Antibody Fv design against a flavodoxin-like fold protein

The target is a flavodoxin-like fold domain-containing protein from the Terrabacteria group, and the sequence used here may be a single domain of it.

Target sequence: MTTTVLVFHPDISTSRVNAALAKAAEATTGVEVRDLYKLYPDFTIDIGTEQKTLEAADRIVFQFPMYWYSTPPLLKKWQDDVLTYGWAYGSTGKALNGKELGIAVSPGSPGEKYQRDGSYHYTVTELLRPLQAVSNLIGTRYVTPFITAGSMSLGTDDLTAQAAAYQTWLTSELGTVGELE

Starting Fv: VH: QVQLVQSGGEVKKPGASVKVSCKASGYTFTNHDISWVRQAPGQGLEWMGWIDPNSGNTNYEQKFQGRVTMTTDTSTGTAYMELRSLTSDDTAVYYCAREEVDSDAPYKIRAMGVWGQGTTVTVSS VL: DIQLTQSPDSLAVSLGERATINCKSSQSLDDDTYDISKLAWYQQKPGQPPKLLIYWGKIRASGVPDRFSGSGSGTDFTLTISSLQAEDVAVYYCQQYESDTLTFGGGTKVDIK

Predicted structure:
């Protein structure tokens, strides 16, 4: 199994949590890591290269910090440019069918805020629904997300444990997420 | 091998000025703000101000406002602190310090993770 | 300005024993959004610059041994050295960055008993 991690972080070099996760992924056999903000700092995406990279992967992972309950802007731009009609979707668009889509997201606030009865009123899984909808349209299997909540306050020992768990998540067989979970 | 290397110690007369340099290496200079902190003999730490090398914006502690100028030269990766109208109360070790950054965070970390070796400034008549 | 009061001014602790240093702020340093406190701890040995130990109140800086931990919230913060070692003899400072004017505590000297 080949896992390709697409990191959408504007400045990974000064990140604590996303850098640790990316480093753990790079150290994992069978995992390729691509730093999209470094590749495309001007938001000019090489669609052919990205499509070729996705065709070679069995599991595609979007790794990103949660910005305003959503994704960094380059991830949105990447989806708009790369997931073309007739390739990713549409009656002839089957290039990604049967591949897995995984989300590795790091919200800054503690996990209890991301609860229906918490101060943010939505779970992280619920906030990721637009990506699950994309997964459904492009025919990928949407695997259980890897969530690193409380990333601002996560201590060094807990971050080390999270990075080890990420290596397992990147290479293990994973279940899917129900639409109401 | 992130380093901040400061200029050498100086002896000054009251009323003079001193300009201390702080040469940064091993990291992208414009990613981190620089704070200046001094320590009089036998005393605690006293924050003087910070500078953002991207914008040139500064924030000075009120007691130094009007006497201090903090600048950077991004082409050489060097920060400068100039203190004017020196008195004997300005005798201290002067440190530059690189503030921490976590680009995952929406708030500035104004904790200082990398320090220069210090520059002793002695003001005597 | 936010005032930081450290206690004790000095303490002597037997090698291998726990050392506890307190820092009290004149106002809350907490941020509820991210469950962090805008407080740092430093170690300073004679003739050396300060060394960052803890930031956000509890996050250990890179390369800092795990015997150092920060705790507390609101106005009351604690640096703990779980098993004091000879190289831990130093002066320890807290520092707040809640306000635009950064301030340090007065320091706590730790010696071996």

The site includes the loop and helix running from H9 to N18, the area around P65 and Y67, the stretch from S106 to Y120, and the segment from S151 to T156. Target residues have no prefix, while antibody residues carry H: for the heavy chain or L: for the light chain and are numbered sequentially along each. All structures and binding outcomes here come from computation, not experiment.

In the starting design, CDR-H3 lies against D11 through N18 and reaches M152, while CDR-L1 and CDR-L2 cover G108 to K113 and M152 to T156. Each mutant is made from the running best and compared with it.

H:P106K + L:D35G is predicted to stabilize the complex. In CDR-H3, the proline packed against M152, whereas the lysine lies against Y67, plausibly laying its long aliphatic stem along the ring. In CDR-L1, the glycine gives up most of the aspartate's contact with P110. New hydrogen bonds link the H:S103 backbone to Y67 and L:K58 to the S153 backbone, and H:D104 now touches V17, although H:D102 loses its salt bridge with R16. This mutant alone cannot separate the two mutations, and both enter the running best.

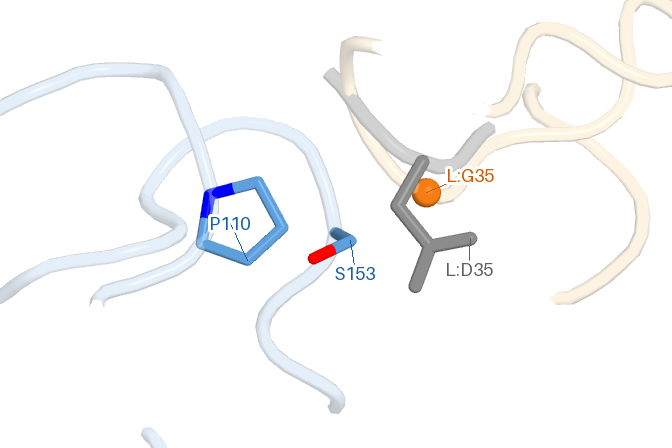
L:D35G near P110 and S153, with the old side chain in gray, the new one in orange and target residues in blue. Each close-up shows one of several predicted models, with close polar atoms joined by dashes; the discussion ignores those that don't recur across predictions.

H:S103A is expected to leave affinity about the same. The CDR-H3 serine hydrogen-bonded to T14 and to the backbone of D11, T14 and S15. Alanine loses those bonds but keeps the packing on T14 and the backbone bond to Y67, which suggests that the hydroxyl adds little net benefit. The serine stays.

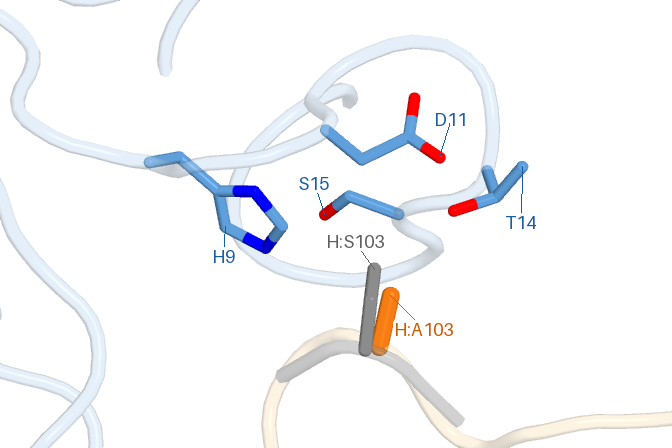
H:S103A beside H9, D11, T14 and S15.

A large drop in affinity is expected for H:D102E + H:S103T + L:I59R. The glutamate reaches M152, which the aspartate only grazed, and the threonine keeps bonds to T14 while losing those to D11 and S15. In CDR-L2, the isoleucine that rested against R16 becomes an arginine, which bonds to the M152 backbone but brings its positive charge close to R16. L:K58 also loses its bond to S153. Charge repulsion is a plausible cause, though no mutation is isolated, and the mutant is dropped.

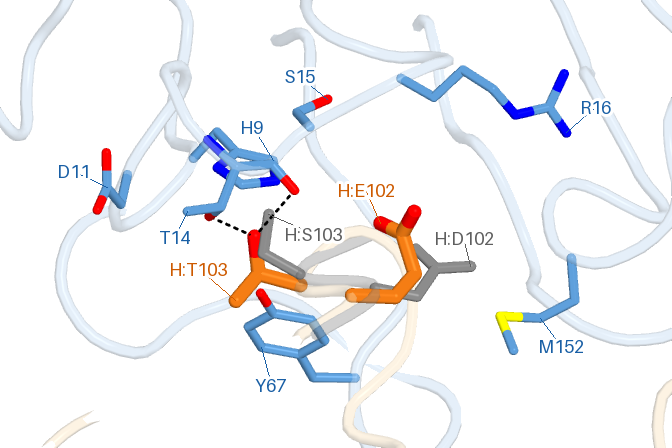
H:S103T and H:D102E with H9, T14, R16, Y67 and M152.

H:D104E is predicted to destabilize the complex severely. The CDR-H3 aspartate hydrogen-bonds to H9, S15 and N18 and to the backbone of R16, V17 and N18, an arrangement typical of a carboxylate capping the start of a helix. Glutamate keeps the charge but loses the bonds to H9 and the N18 backbone, and neighboring H:S103 loses its bond to D11. The extra methylene probably makes it too long for this niche, so aspartate is retained.

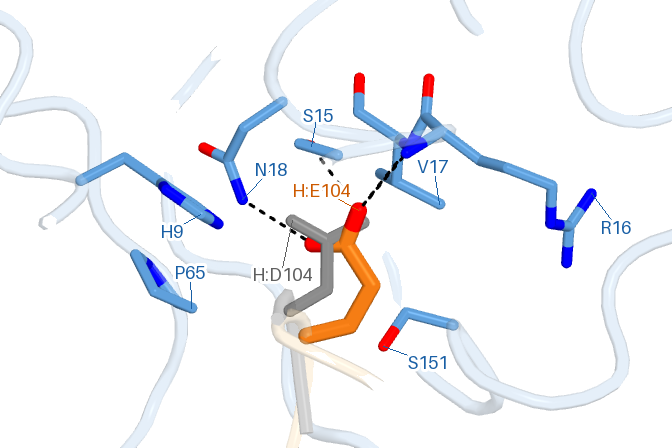
H:D104E among H9, S15, R16, V17 and N18.

With H:D104S + L:D32Q + L:T33D, affinity is expected to fall sharply. The model cannot place this mutant reliably, so its contacts are unknown. In CDR-L1, L:D32 had only brushed K113 and L:T33 bonded to S109 through its backbone. Removing the heavily bonded H:D104 carboxylate is the likeliest cause, but the light-chain mutations may contribute. None is kept.

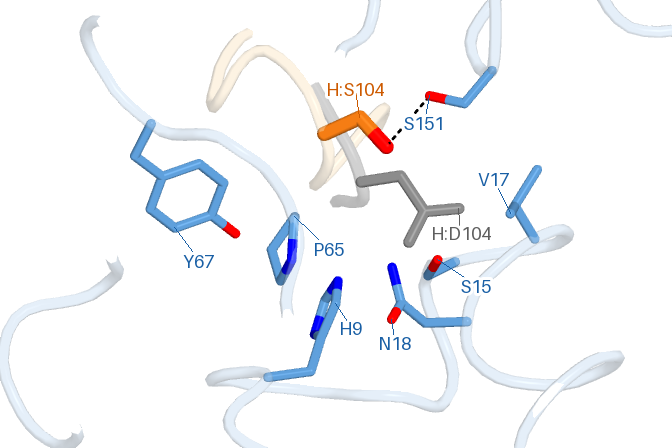
H:D104S with H9, S15, V17 and N18.

L:T33E is expected to enhance affinity. The threonine's backbone bond to S109 gives way to a hydrogen bond between the glutamate and Y120. The longer side chain probably supplies the reach, and a carboxylate is a good acceptor for a tyrosine hydroxyl. This mutant becomes the running best.

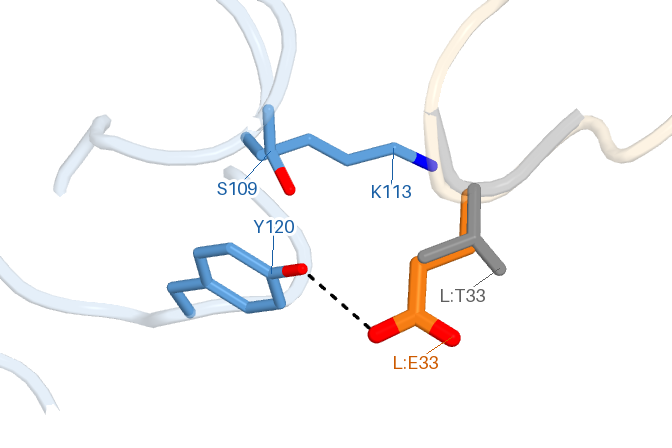
L:T33E near S109, K113 and Y120.

H:S103D + H:D104N + L:G35S is predicted to destabilize the complex greatly, and it yields no trustworthy binding pose. Asparagine is about the size of aspartate but is neutral and replaces an acceptor oxygen with a donor group, which should suit the backbone amides of R16 to N18 poorly. The new acid at H:103 and the serine replacing a glycine that hardly met the target could also matter. The mutant is set aside.

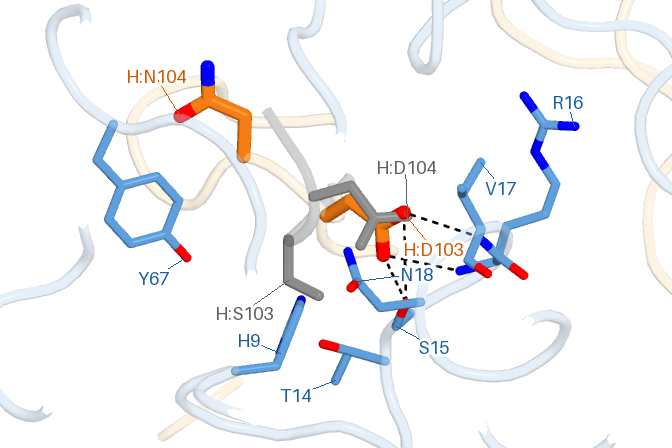
H:S103D and H:D104N with H9, T14, S15, R16, V17 and N18.

No appreciable change in affinity is expected from H:R110K. This CDR-H3 position keeps its positive charge and makes no lasting contact with the target as either residue. The running best is unchanged.

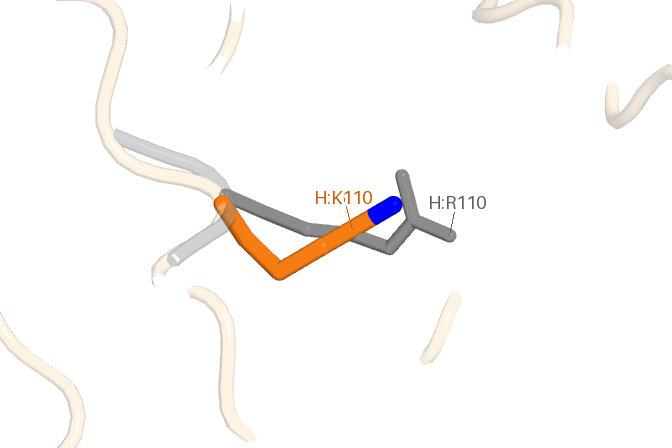
H:R110K, with no target residue near enough to be drawn.

H:S103K is predicted to destabilize the complex. Of the serine's contacts, only the backbone bond to Y67 survives, and new contacts from H:D102 to S15 and R16 apparently do not compensate. Since alanine was tolerated without a hydroxyl, the lysine's bulk or charge, together with the lost packing on T14, is the more likely problem. It is not carried forward.

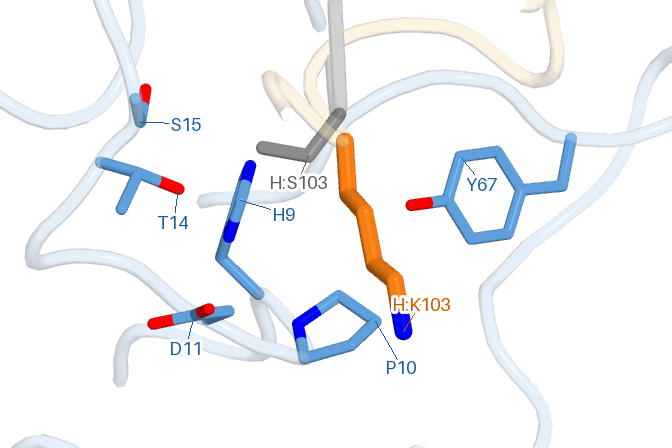
H:S103K beside H9, D11, T14, S15 and Y67.

For H:D104V + H:K106L, the prediction is a strongly destabilized complex, with no dependable pose to inspect. Valine has no side-chain acceptor to offer the polar niche that held the aspartate, and leucine replaces the lysine that lay against Y67. The valine alone could account for the result, so this says little about leucine at H:106. Both are discarded.

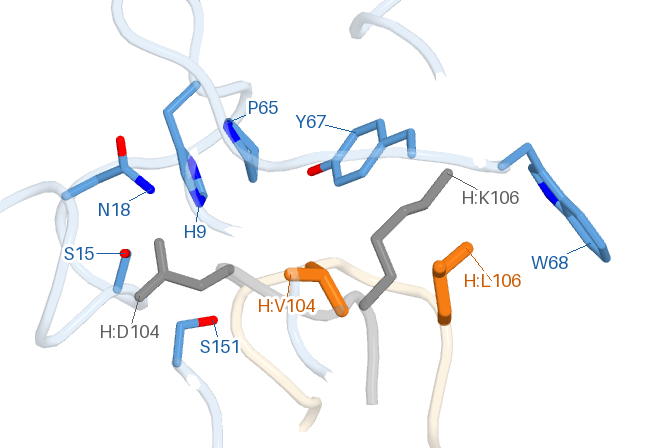
H:D104V and H:K106L with H9, S15, N18, Y67 and W68.

H:K106G + L:E98K + L:T101Q is expected to reduce affinity. Glycine leaves Y67 almost uncovered, H:V101 and H:S103 stop packing on T14, and H:S103 loses its bond to D11. The two CDR-L3 positions have no persistent target contact before or after. Losing the lysine is thus the most direct explanation, although indirect effects from the light chain remain possible. The running best stands.

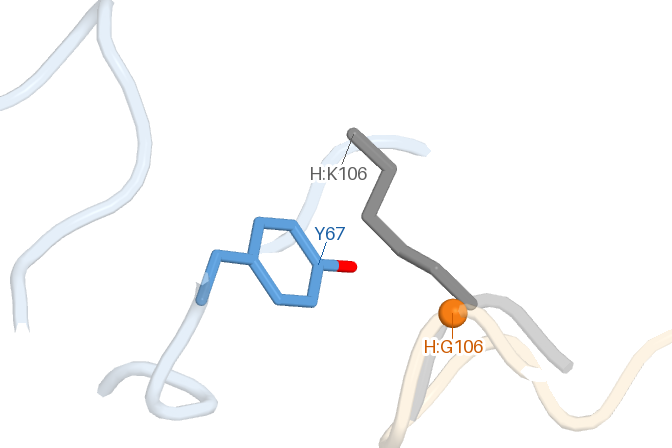
H:K106G next to Y67.

Affinity is expected to drop steeply with H:D104M + L:G35W, and the binding mode becomes uncertain. Methionine is long and nonpolar, so it cannot reproduce the aspartate's hydrogen bonds. Tryptophan adds considerable bulk where glycine lay near P110 and S153. Either could be disruptive, and neither is adopted.

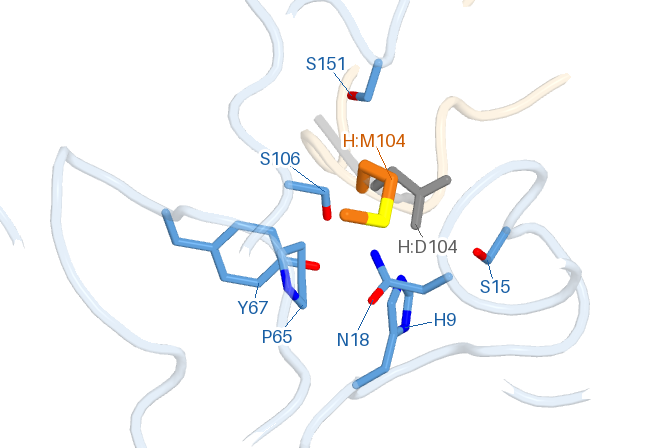
H:D104M, overlaid on the earlier design's pose, with H9, S15, N18, P65 and Y67.

H:K106P, which restores the starting residue, is predicted to destabilize the complex markedly. Proline returns to M152 and leaves Y67. The H:S103 backbone bond to Y67 disappears, as does the packing of H:D104 on V17 and H:Y107 on M152, while contacts regained with R16, G108 and S109 seem not to make up for them. This reversion isolates the lysine's value in the running best and suggests that it helps seat the whole CDR-H3 tip. The lysine stays.

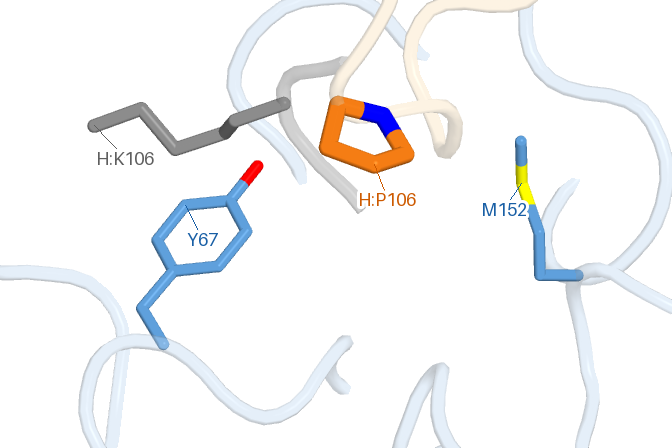
H:K106P with Y67 and M152.

H:N31H is predicted to leave the stability of the complex essentially unchanged. Asparagine and histidine both only skim D11 from CDR-H1, at the edge of the interface. The mutation is not kept.

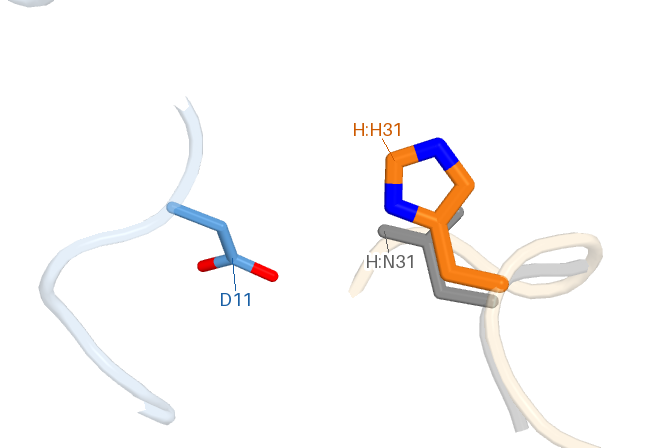
H:N31H near D11.

H:S103T + H:R110K + L:S99N is predicted to stabilize the complex. The threonine gives up the serine's bonds to the backbone of D11, T14 and S15, but it keeps bonds to T14 and Y67 and engages H9 through both side chain and backbone. L:R60 gains a hydrogen bond to T156, while H:V101 leaves T14. Neither H:110 nor L:99 in CDR-L3 touches the target consistently, and H:R110K was neutral alone. Threonine is therefore the likeliest contributor, though it is never tested by itself, and its presence here suggests that the earlier loss with H:D102E and L:I59R came from those partners. All three mutations are kept.

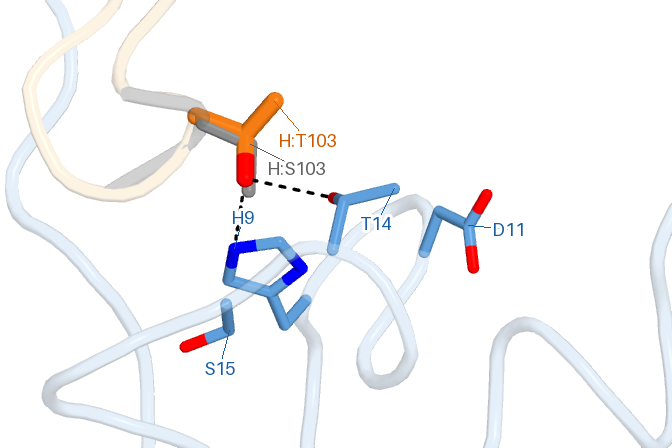
H:S103T beside H9, D11, T14 and S15.

That mutant is the best overall, carrying H:S103T + H:P106K + H:R110K + L:T33E + L:D35G + L:S99N. It is expected to have much higher affinity than the starting design, and its interface is modelled with confidence.

Final Fv: VH: QVQLVQSGGEVKKPGASVKVSCKASGYTFTNHDISWVRQAPGQGLEWMGWIDPNSGNTNYEQKFQGRVTMTTDTSTGTAYMELRSLTSDDTAVYYCAREEVDTDAKYKIKAMGVWGQGTTVTVSS VL: DIQLTQSPDSLAVSLGERATINCKSSQSLDDDEYGISKLAWYQQKPGQPPKLLIYWGKIRASGVPDRFSGSGSGTDFTLTISSLQAEDVAVYYCQQYENDTLTFGGGTKVDIK

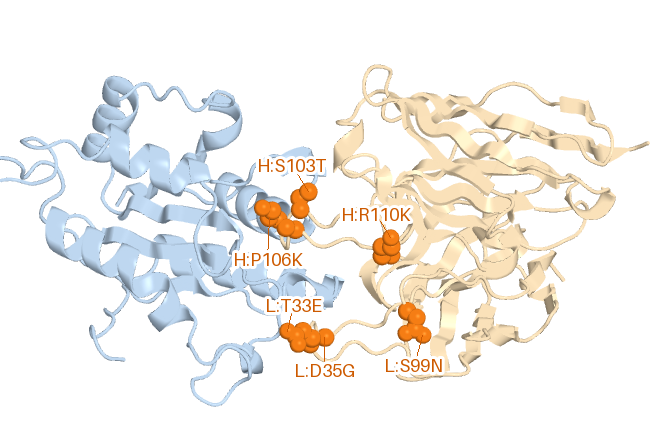
The final complex, with the target in pale blue, the antibody in pale orange and side chains that differ from the start as orange spheres.

Above all, the predictions favor an aspartate at H:104, bonded to H9, S15 and the start of the R16 to N18 helix. Even glutamate fares much worse, as does every combination that replaces this residue. Beside it, H:103 suits a small side chain, with threonine in the best design and serine or alanine tolerated. The models also favor lysine at H:106 against Y67 and glutamate at L:33 reaching Y120. Around these, H:A105, H:Y107, L:Y34, L:I36 and L:W56 give M152 nonpolar and aromatic cover, and L:K58 and L:R60 bond to S153 and T156, though none of these is tested by mutation. The predictions argue against lysine at H:103 and proline at H:106 and, less directly, against glycine at H:106 or a positive charge at L:59 facing R16. The substitutions tried alone at H:31 and H:110 make little predicted difference.